# Nanobody recognition of an archaeal RelE/StbE toxin

The target is a RelE/StbE replicon stabilization toxin from Euryarchaeota. The site covers its N-terminal strand, part of a second strand and the flanking helices.

Target sequence: MSYEVYMLPKAKKKLDKFPDSHRIKQKLEELENFPNVRNVVRISENIYRMRIGDYRALFKVYEETSVIVVVNVDVRGRIYKGL

Starting nanobody (VHH, 126 residues): QVQLVESGGGPVEAGGSLRLSCAASGRDVSNYDLAWFRQAPGKEREFLSVLYLSSGSTSIADSVKGRFTMSRDPAKITVYLQMNGLKPEDTAVYYCAAVLPRLGRRSPRRLIVDDWGQGTQVTVSS

In silico complex, binder last:
Amino acid sequence: MSYEVYMLPKAKKKLDKFPDSHRIKQKLEELENFPNVRNVVRISENIYRMRIGDYRALFKVYEETSVIVVVNVDVRGRIYKGL
Amino acid sequence: QVQLVESGGGPVEAGGSLRLSCAASGRDVSNYDLAWFRQAPGKEREFLSVLYLSSGSTSIADSVKGRFTMSRDPAKITVYLQMNGLKPEDTAVYYCAAVLPRLGRRSPRRLIVDDWGQGTQVTVSS
């Protein structure tokens, strides 16, 4: 069963403002194949980070329901701001 | 924060029609998708339809396909549920919902609701 990928509204708002938003969205769609996905590292119990060029995405994984929620997207060095 | 206000409910005779409206507002309203649910007495809330704000496309539950349609105002701040051929079993409280946007092209198995409207009562008499 593949994962379904959602975004927090604030993360979507930030993503839509980046000039690379289309490419970032395509990469985030690859999370449907989690855990068989490149450029991902585990940060804590259910929180992971994906590298997308100069961008980083933080996401939470809910194994019981096969759900991923992207909680933030930002440039490298700013991804943890406001956490 | 998003605010959702439903309107357009009321009594209607079997076979009749109603159009429900949901006025959505708030700082992040454009970053949600919008959906309609209903809850009949003694039952769980039932998904009816969702409008994906990014594409403008809609999906509708099989149980009401052909009778209900979802649409939006061109300004994208109000969505509608047009209900035709109403039956007594359509009697319920109808809710507008702000749902988390989804990535990908596959039909979702679920919607994750972040916020609900207050609901509007639809009562269909025989």
């Amino acid at each position: 069963m593949s994962y379904e990928v959602y975004m927090l509204p604030k993360a979507k708002k930030k993503l839509d403002k980046f000039p690379d938003s289309h490419r970032i969205k395509q990469k985030l769609e690859e999370l449907e194949n989690f855990p068989n996905v490149r450029n991902v590292v585990r940060i804590s119990e259910n929180i992971y980070r994906m590298r997308i060029g100069d961008y980083r995405a933080l996401f939470k994984v809910y194994e019981e329901t096969s759900v991923i929620v992207v909680v933030n997207v930002d440039v490298r060095g700013r991804i943890y701001k406001g956490l | 924060q998003v605010q959702l206000v439903e309107s357009g409910g009321g009594p209607v005779e079997a076979g009749g029609s109603l159009r429900l409206s949901c006025a959505a507002s708030g700082r992040d309203v454009s970053n949600y998708d919008l959906a309609w649910f209903r809850q009949a007495p003694g039952k769980e809330r039932e998904f009816l339809s969702v409008l994906y704000l990014s594409s403008g496309s809609t999906s509708i539950a099989d149980s009401v396909k052909g009778r209900f349609t979802m649409s939006r105002d061109p300004a994208k701040i109000t969505v509608y549920l047009q209900m035709n051929g109403l039956k007594p079993e359509d009697t319920a409280v109808y809710y507008c919902a702000a749902v988390l946007p989804r990535l990908g092209r596959r039909s979702p198995r679920r919607l994750i609701v972040d916020d609900w409207g207050q609901g509007t009562q639809v009562t269909v008499s025989s």

Nothing here is measured in a laboratory: all structures and outcomes are computed by a model. Numbering is sequential along each chain rather than following an antibody scheme, and every edit is in the binder.

Initially, binder P101 and L103 in CDR3 form backbone hydrogen bonds with target M7 and V5, while binder L100, R102 and I112 surround target Y6. Binder D28, R106 and R109 form salt bridges with target K13, E32 and E4, respectively.

## The strand edge and neighbouring helices

Round 1 changes N to S at position 31, P to A at position 101 and L to V at position 103. Predicted affinity is higher than that of the starting design, and all three edits are kept. The backbone pairing survives, and binder V103 adds target E29 to the V5, M7 and L28 that leucine touched. Binder S31 shifts from target K13 to K12, and binder R102 replaces R106 as the partner of target E32. Valine's preference for extended strands may help, but no edit is isolated.

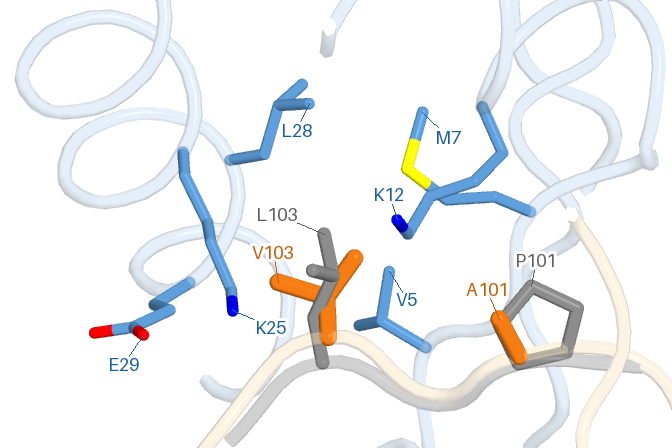
L to V at position 103 and P to A at position 101 near target V5, M7, K12 and L28, with old side chains gray, new ones orange and target residues blue. Only one of the repeated predictions is pictured each time, with dashes for its possible hydrogen bonds; some don't hold up in repeat predictions, and the text doesn't count them.

Round 2 changes V to A at position 103 and D to L at position 114. Per the model, this probably lowers affinity sharply, and the edits are dropped. No reliable bound arrangement emerges. Alanine may be too small to cover target V5, M7 and L28, although replacing binder D114, which only grazed target P9, could also disturb the loop.

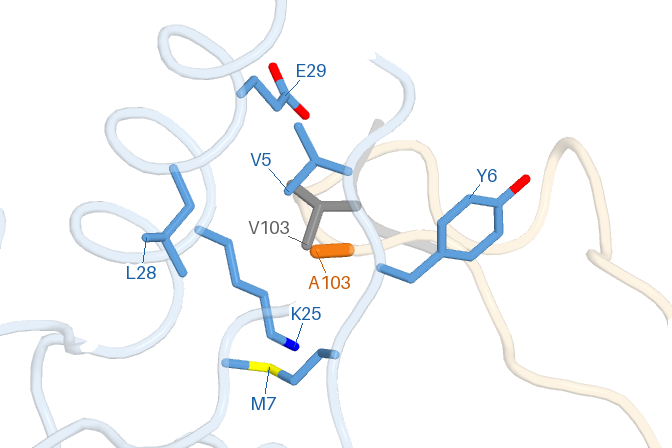
V to A at position 103, beside target V5, M7, L28 and E29.

Round 3 changes S to G at position 30, V to L at position 103 and R to H at position 110. Per the model, recognition probably stays level with the best design so far, which is retained. Binder L103 loses target E29 but still covers the hydrophobic patch, which may explain the tolerance. Binder H110 keeps the backbone bond to target Y6 while releasing T65 and V67, and binder G30 only brushes target K12.

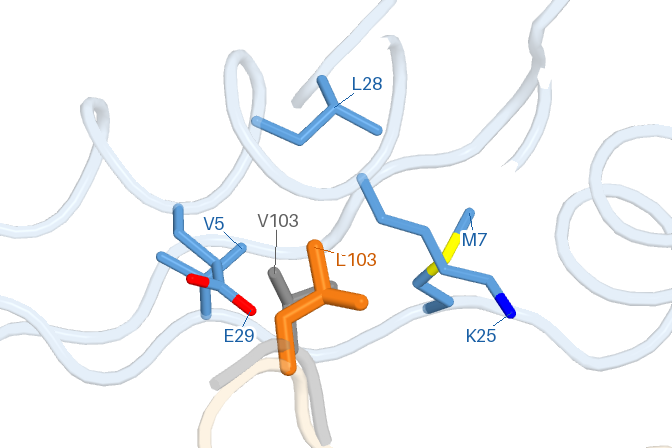
V to L at position 103, beside target V5, M7, L28 and E29.

Round 4 changes S to D at position 54 and S to P at position 107. Predicted affinity rises, and this variant becomes the best design so far. Where serine had no lasting contact, binder D54 in CDR2 forms salt bridges with target K12 and K25. Their attraction plausibly outweighs repulsion from nearby target D16. Binder P107 scarcely reaches target E4 but might contribute by stiffening CDR3.

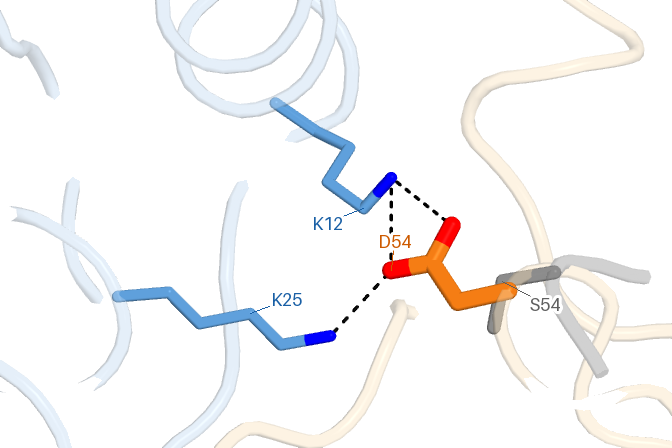
S to D at position 54, with target K12 and K25.

Round 5 changes V to I at position 103 and R to H at position 110. Per the model, affinity probably changes little, and neither edit is kept. Isoleucine, hydrophobic and β-branched like valine, reproduces its contacts. Histidine trades arginine's salt bridge to target E4 for hydrogen bonding and gives up target T65 and V67.

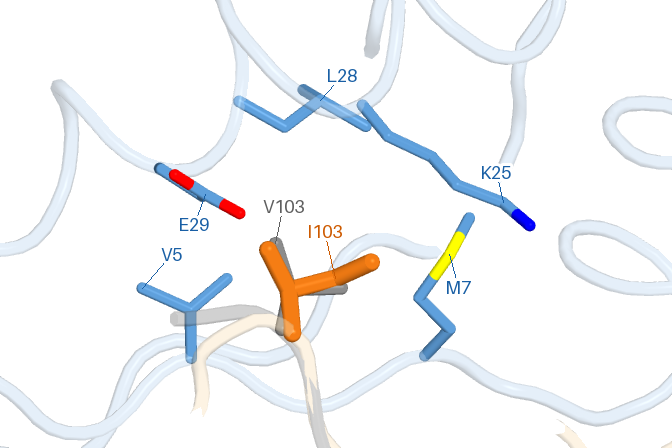
V to I at position 103, beside target V5, M7, L28 and E29.

## The surface around target Y6 and P9

Round 6 changes D to K at position 28 and L to I at position 100. Per the model, the pair probably impairs recognition severely, and it is discarded. Lysine removes the salt bridge to target K13 and brings positive charge against target K10, a likely source of repulsion. Binder I100 still touches target Y6, but its different branching could share the blame. Binder R110 also loses its bridge to target E4 and contact with V67.

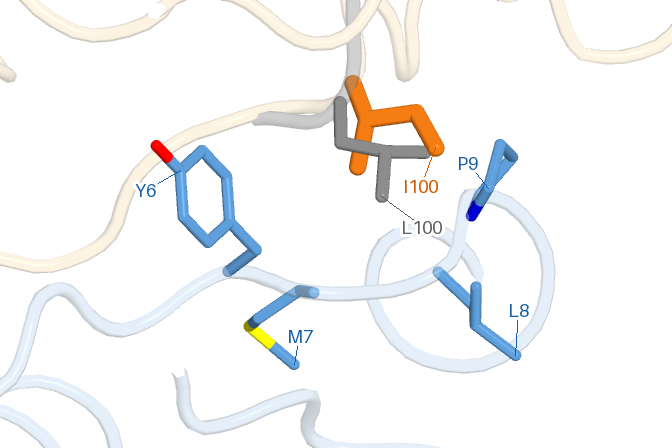
L to I at position 100, near target Y6, L8 and P9.

Round 7 changes D to A at position 28, Y to V at position 32 and R to W at position 110. Predicted affinity is lower than that of the best design so far, which stands. Binder V32 still meets target P9, and binder W110 lies against target E4, T65 and V67. However, the salt bridges from positions 28 and 110 disappear, and nonpolar contact apparently does not compensate.

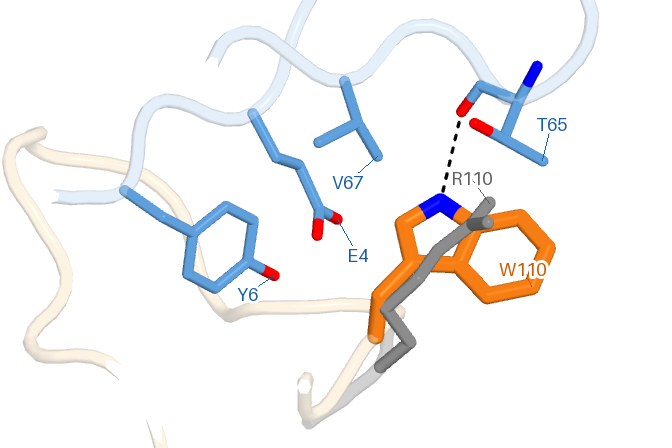
R to W at position 110, with target E4, Y6, T65 and V67.

Round 8 changes D to W at position 28 and R to L at positions 102 and 106. Per the model, this probably lowers affinity, so nothing is carried forward. Tryptophan spreads over target P9, K10 and K13 but offers the lysines no opposite charge. Binder L102 keeps target Y6 while losing E4 and E32, and binder L106 lacks the hydrogen bond to target S2. The loss of polar pairing is a reasonable explanation.

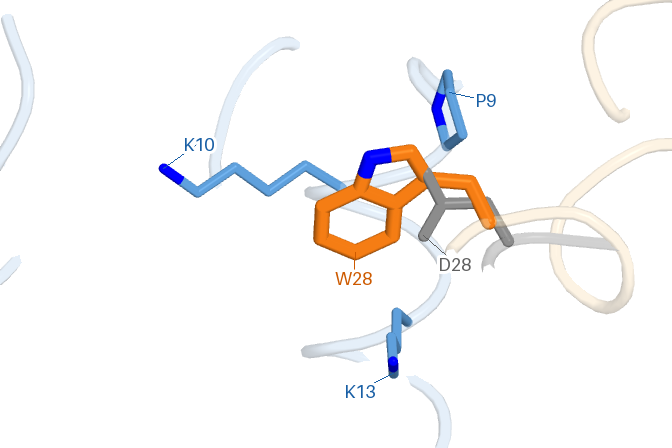
D to W at position 28, beside target P9, K10 and K13.

Round 9 changes R to L at position 102 and G to Y at position 104. Recognition is predicted to suffer greatly, and both edits are dropped. Leucine again gives up target E4 and E32, while tyrosine gains no substantial contact. Binder R106 and R110 also lose polar interactions, suggesting that a bulky ring in place of flexible glycine may distort the loop.

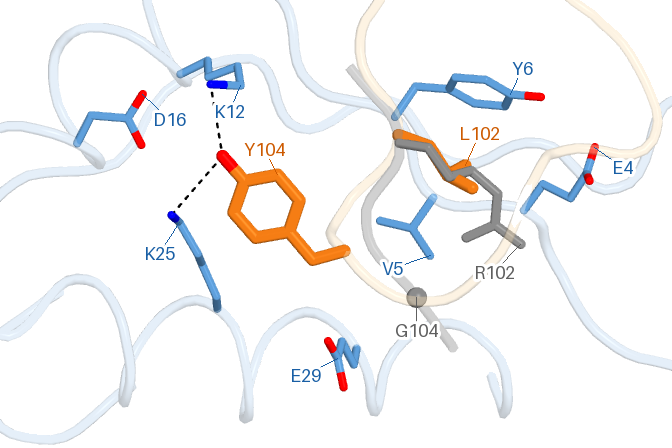
R to L at position 102 and G to Y at position 104, with target E4, Y6, K25 and E29.

Round 10 changes Y to W at position 32 and L to F at position 100. Predicted affinity is far lower, so the best design so far is unchanged. The original side chains rest on target P9 and Y6, respectively, whereas the variant cannot be placed reliably. Crowding by the larger rings is possible, but there are no dependable contacts to confirm it.

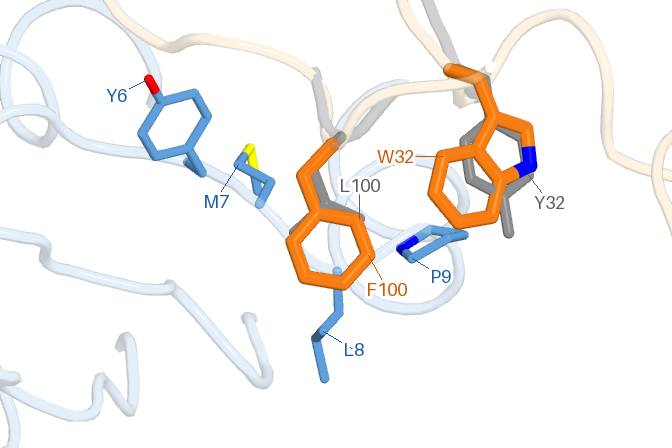
L to F at position 100 and Y to W at position 32, near target Y6 and P9.

## The periphery and the target T65 to V67 segment

Round 11 changes S to R at position 30 and V to P at position 113. Per the model, the pair probably boosts affinity, and it is carried forward. Neither position touches the target consistently before or after, so contacts do not explain the gain. Proline might restrain the base of CDR3.

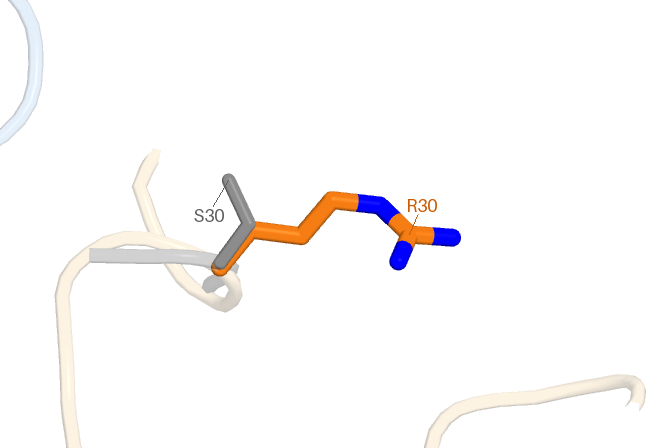
S to R at position 30, with no target residue close enough to draw.

Round 12 changes L to W at position 53 and R to H at position 110. Per the model, recognition probably remains much the same, and the edits are set aside. Binder position 53 has no stable target contact with either side chain. Binder H110 hydrogen-bonds to target E4 and Y6, suggesting that arginine's salt bridge is replaceable.

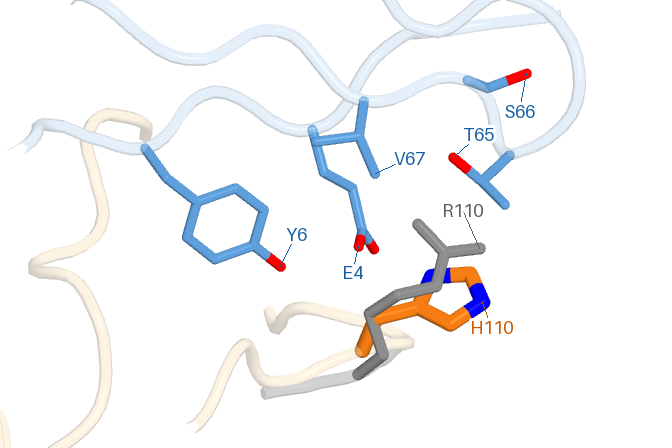
R to H at position 110, with target E4, Y6, T65 and V67.

Round 13 repeats L to W at position 53 and R to H at position 110, adding T to A at position 58. Predicted affinity is similar to that of the best design so far, which stays. Histidine behaves as before, and binder position 58 remains outside the interface, consistent with its apparent indifference to alanine.

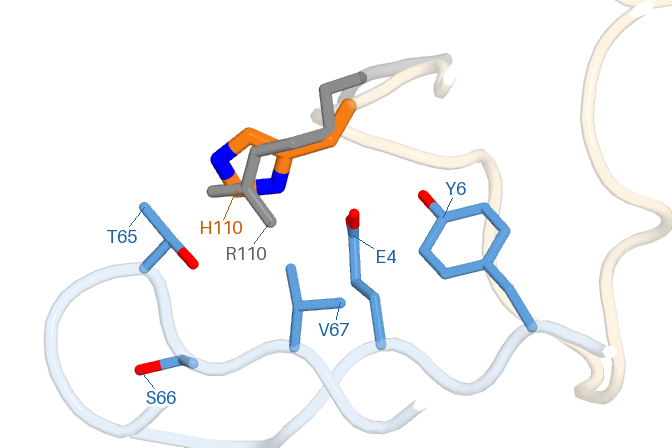
R to H at position 110, near target E4, Y6 and T65 to V67.

Round 14 changes A to N at position 101 and R to L at position 110. Per the model, this probably weakens binding, and neither edit is adopted. Asparagine preserves alanine's contacts with target M7 and K12. Leucine engages target Y6 but loses E4, T65 and V67. That loss may explain the decline, though a cost from the larger asparagine cannot be excluded.

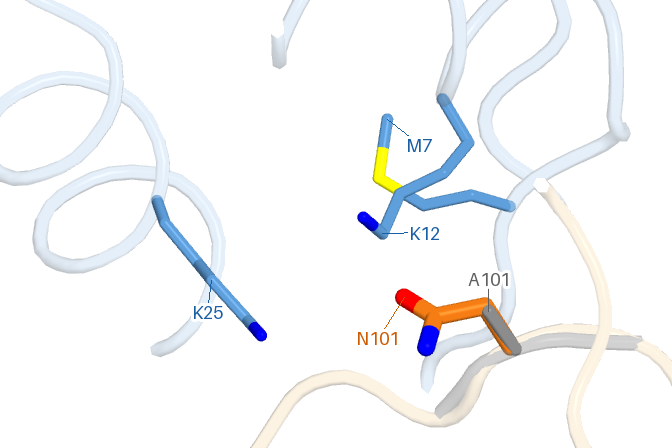
A to N at position 101, with target M7, K12 and K25.

Round 15 changes R to G at position 106 and R to H at position 110. Per the model, the pair probably enhances recognition, and both edits are kept. Binder H110 bonds through its backbone to target E4 and Y6 and now also rests against T65 and V67. Binder L100 regains target P9, while binder R102 loses its bridge to target E32. Earlier variants containing H110 brought no gain, so glycine may help the loop settle, although position 106 has no persistent contact before or after this edit.

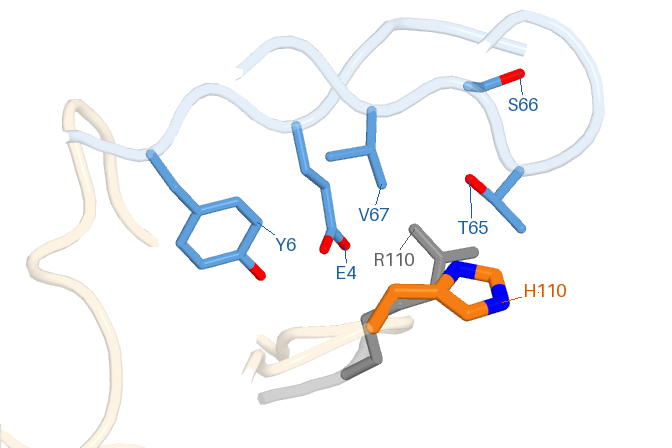
R to H at position 110, beside target E4, Y6, T65, S66 and V67.

## CDR3 packing along the N-terminal strand

Round 16 changes V to L at position 103 and H to R at position 110. Predicted affinity is lower than that of the best design so far, so both reversions are rejected. Leucine loses target E29 and arginine loses target V67. Binder L100 also leaves target P9, and binder R109 loses its bridge to target E4. Since leucine was tolerated alongside histidine in round 3, the cost may lie with arginine or the combination.

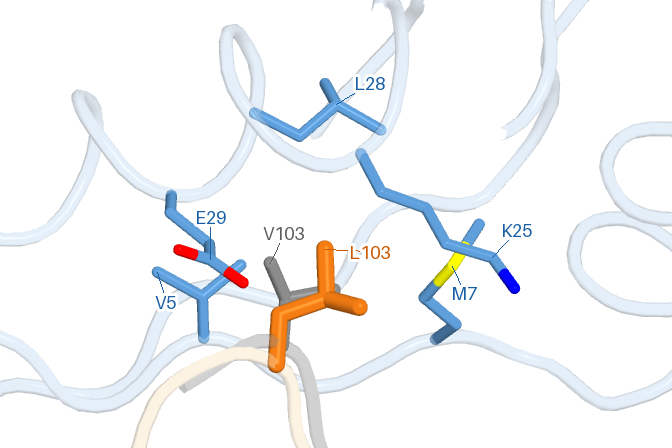
V to L at position 103, with target V5, M7, L28 and E29.

Round 17 changes L to V at position 100 and I to M at position 112. Per the model, affinity is probably about unchanged, and the edits are not kept. Both side chains still touch target Y6, although the shorter valine no longer reaches target L8 and P9. New hydrogen bonds from binder R30 and H110 to target K12 and T65 may compensate.

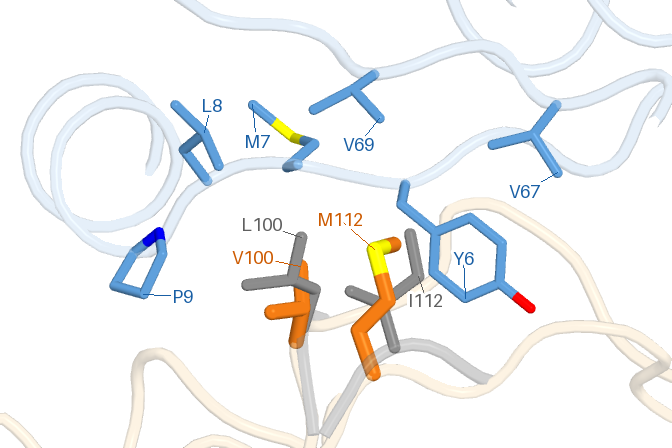
L to V at position 100 and I to M at position 112, near target Y6, L8, P9 and V67.

## The assembled interface

The overall best design comes from round 15 and also carries the edits of rounds 1, 4 and 11. It is predicted to bind far better than the starting design, with a confidently modelled interface.

Final sequence: QVQLVESGGGPVEAGGSLRLSCAASGRDVRSYDLAWFRQAPGKEREFLSVLYLDSGSTSIADSVKGRFTMSRDPAKITVYLQMNGLKPEDTAVYYCAAVLARVGRGPPRHLIPDDWGQGTQVTVSS

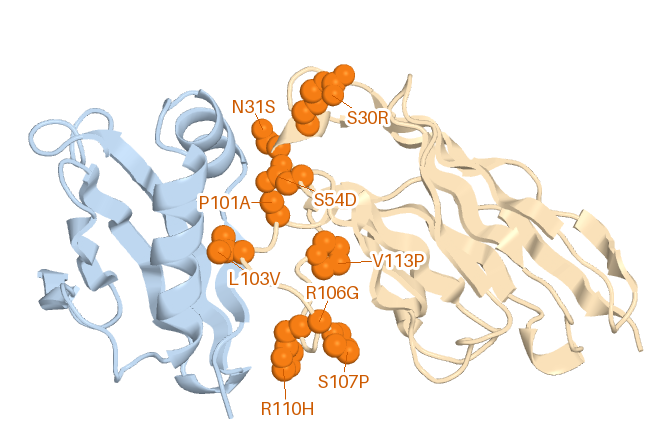
The whole final complex, with the target pale blue, the binder pale orange and side chains that differ from the start as orange spheres.

The predictions favor a CDR3 that pairs its backbone with target M7 and V5, using a small alanine at position 101 and a branched hydrophobic residue, valine or isoleucine, at 103. They also favor moderately sized nonpolar side chains at binder positions 100 and 112 against target Y6, arginines at binder positions 102 and 109 near target E4, and binder H110 combined with G106. Aspartates at binder positions 28 and 54 complement target K13, K12 and K25. Binder R30, S31, P107 and P113 accompany gains, though their separate contributions are unknown.

Because the edits come in groups, the cautions are inferences too. The predictions disfavor removing the binder's negative charge at 28, shrinking 103 to alanine, placing leucine at 102, placing leucine or tryptophan at 110, and introducing bulkier aromatic side chains at 32, 100 or 104.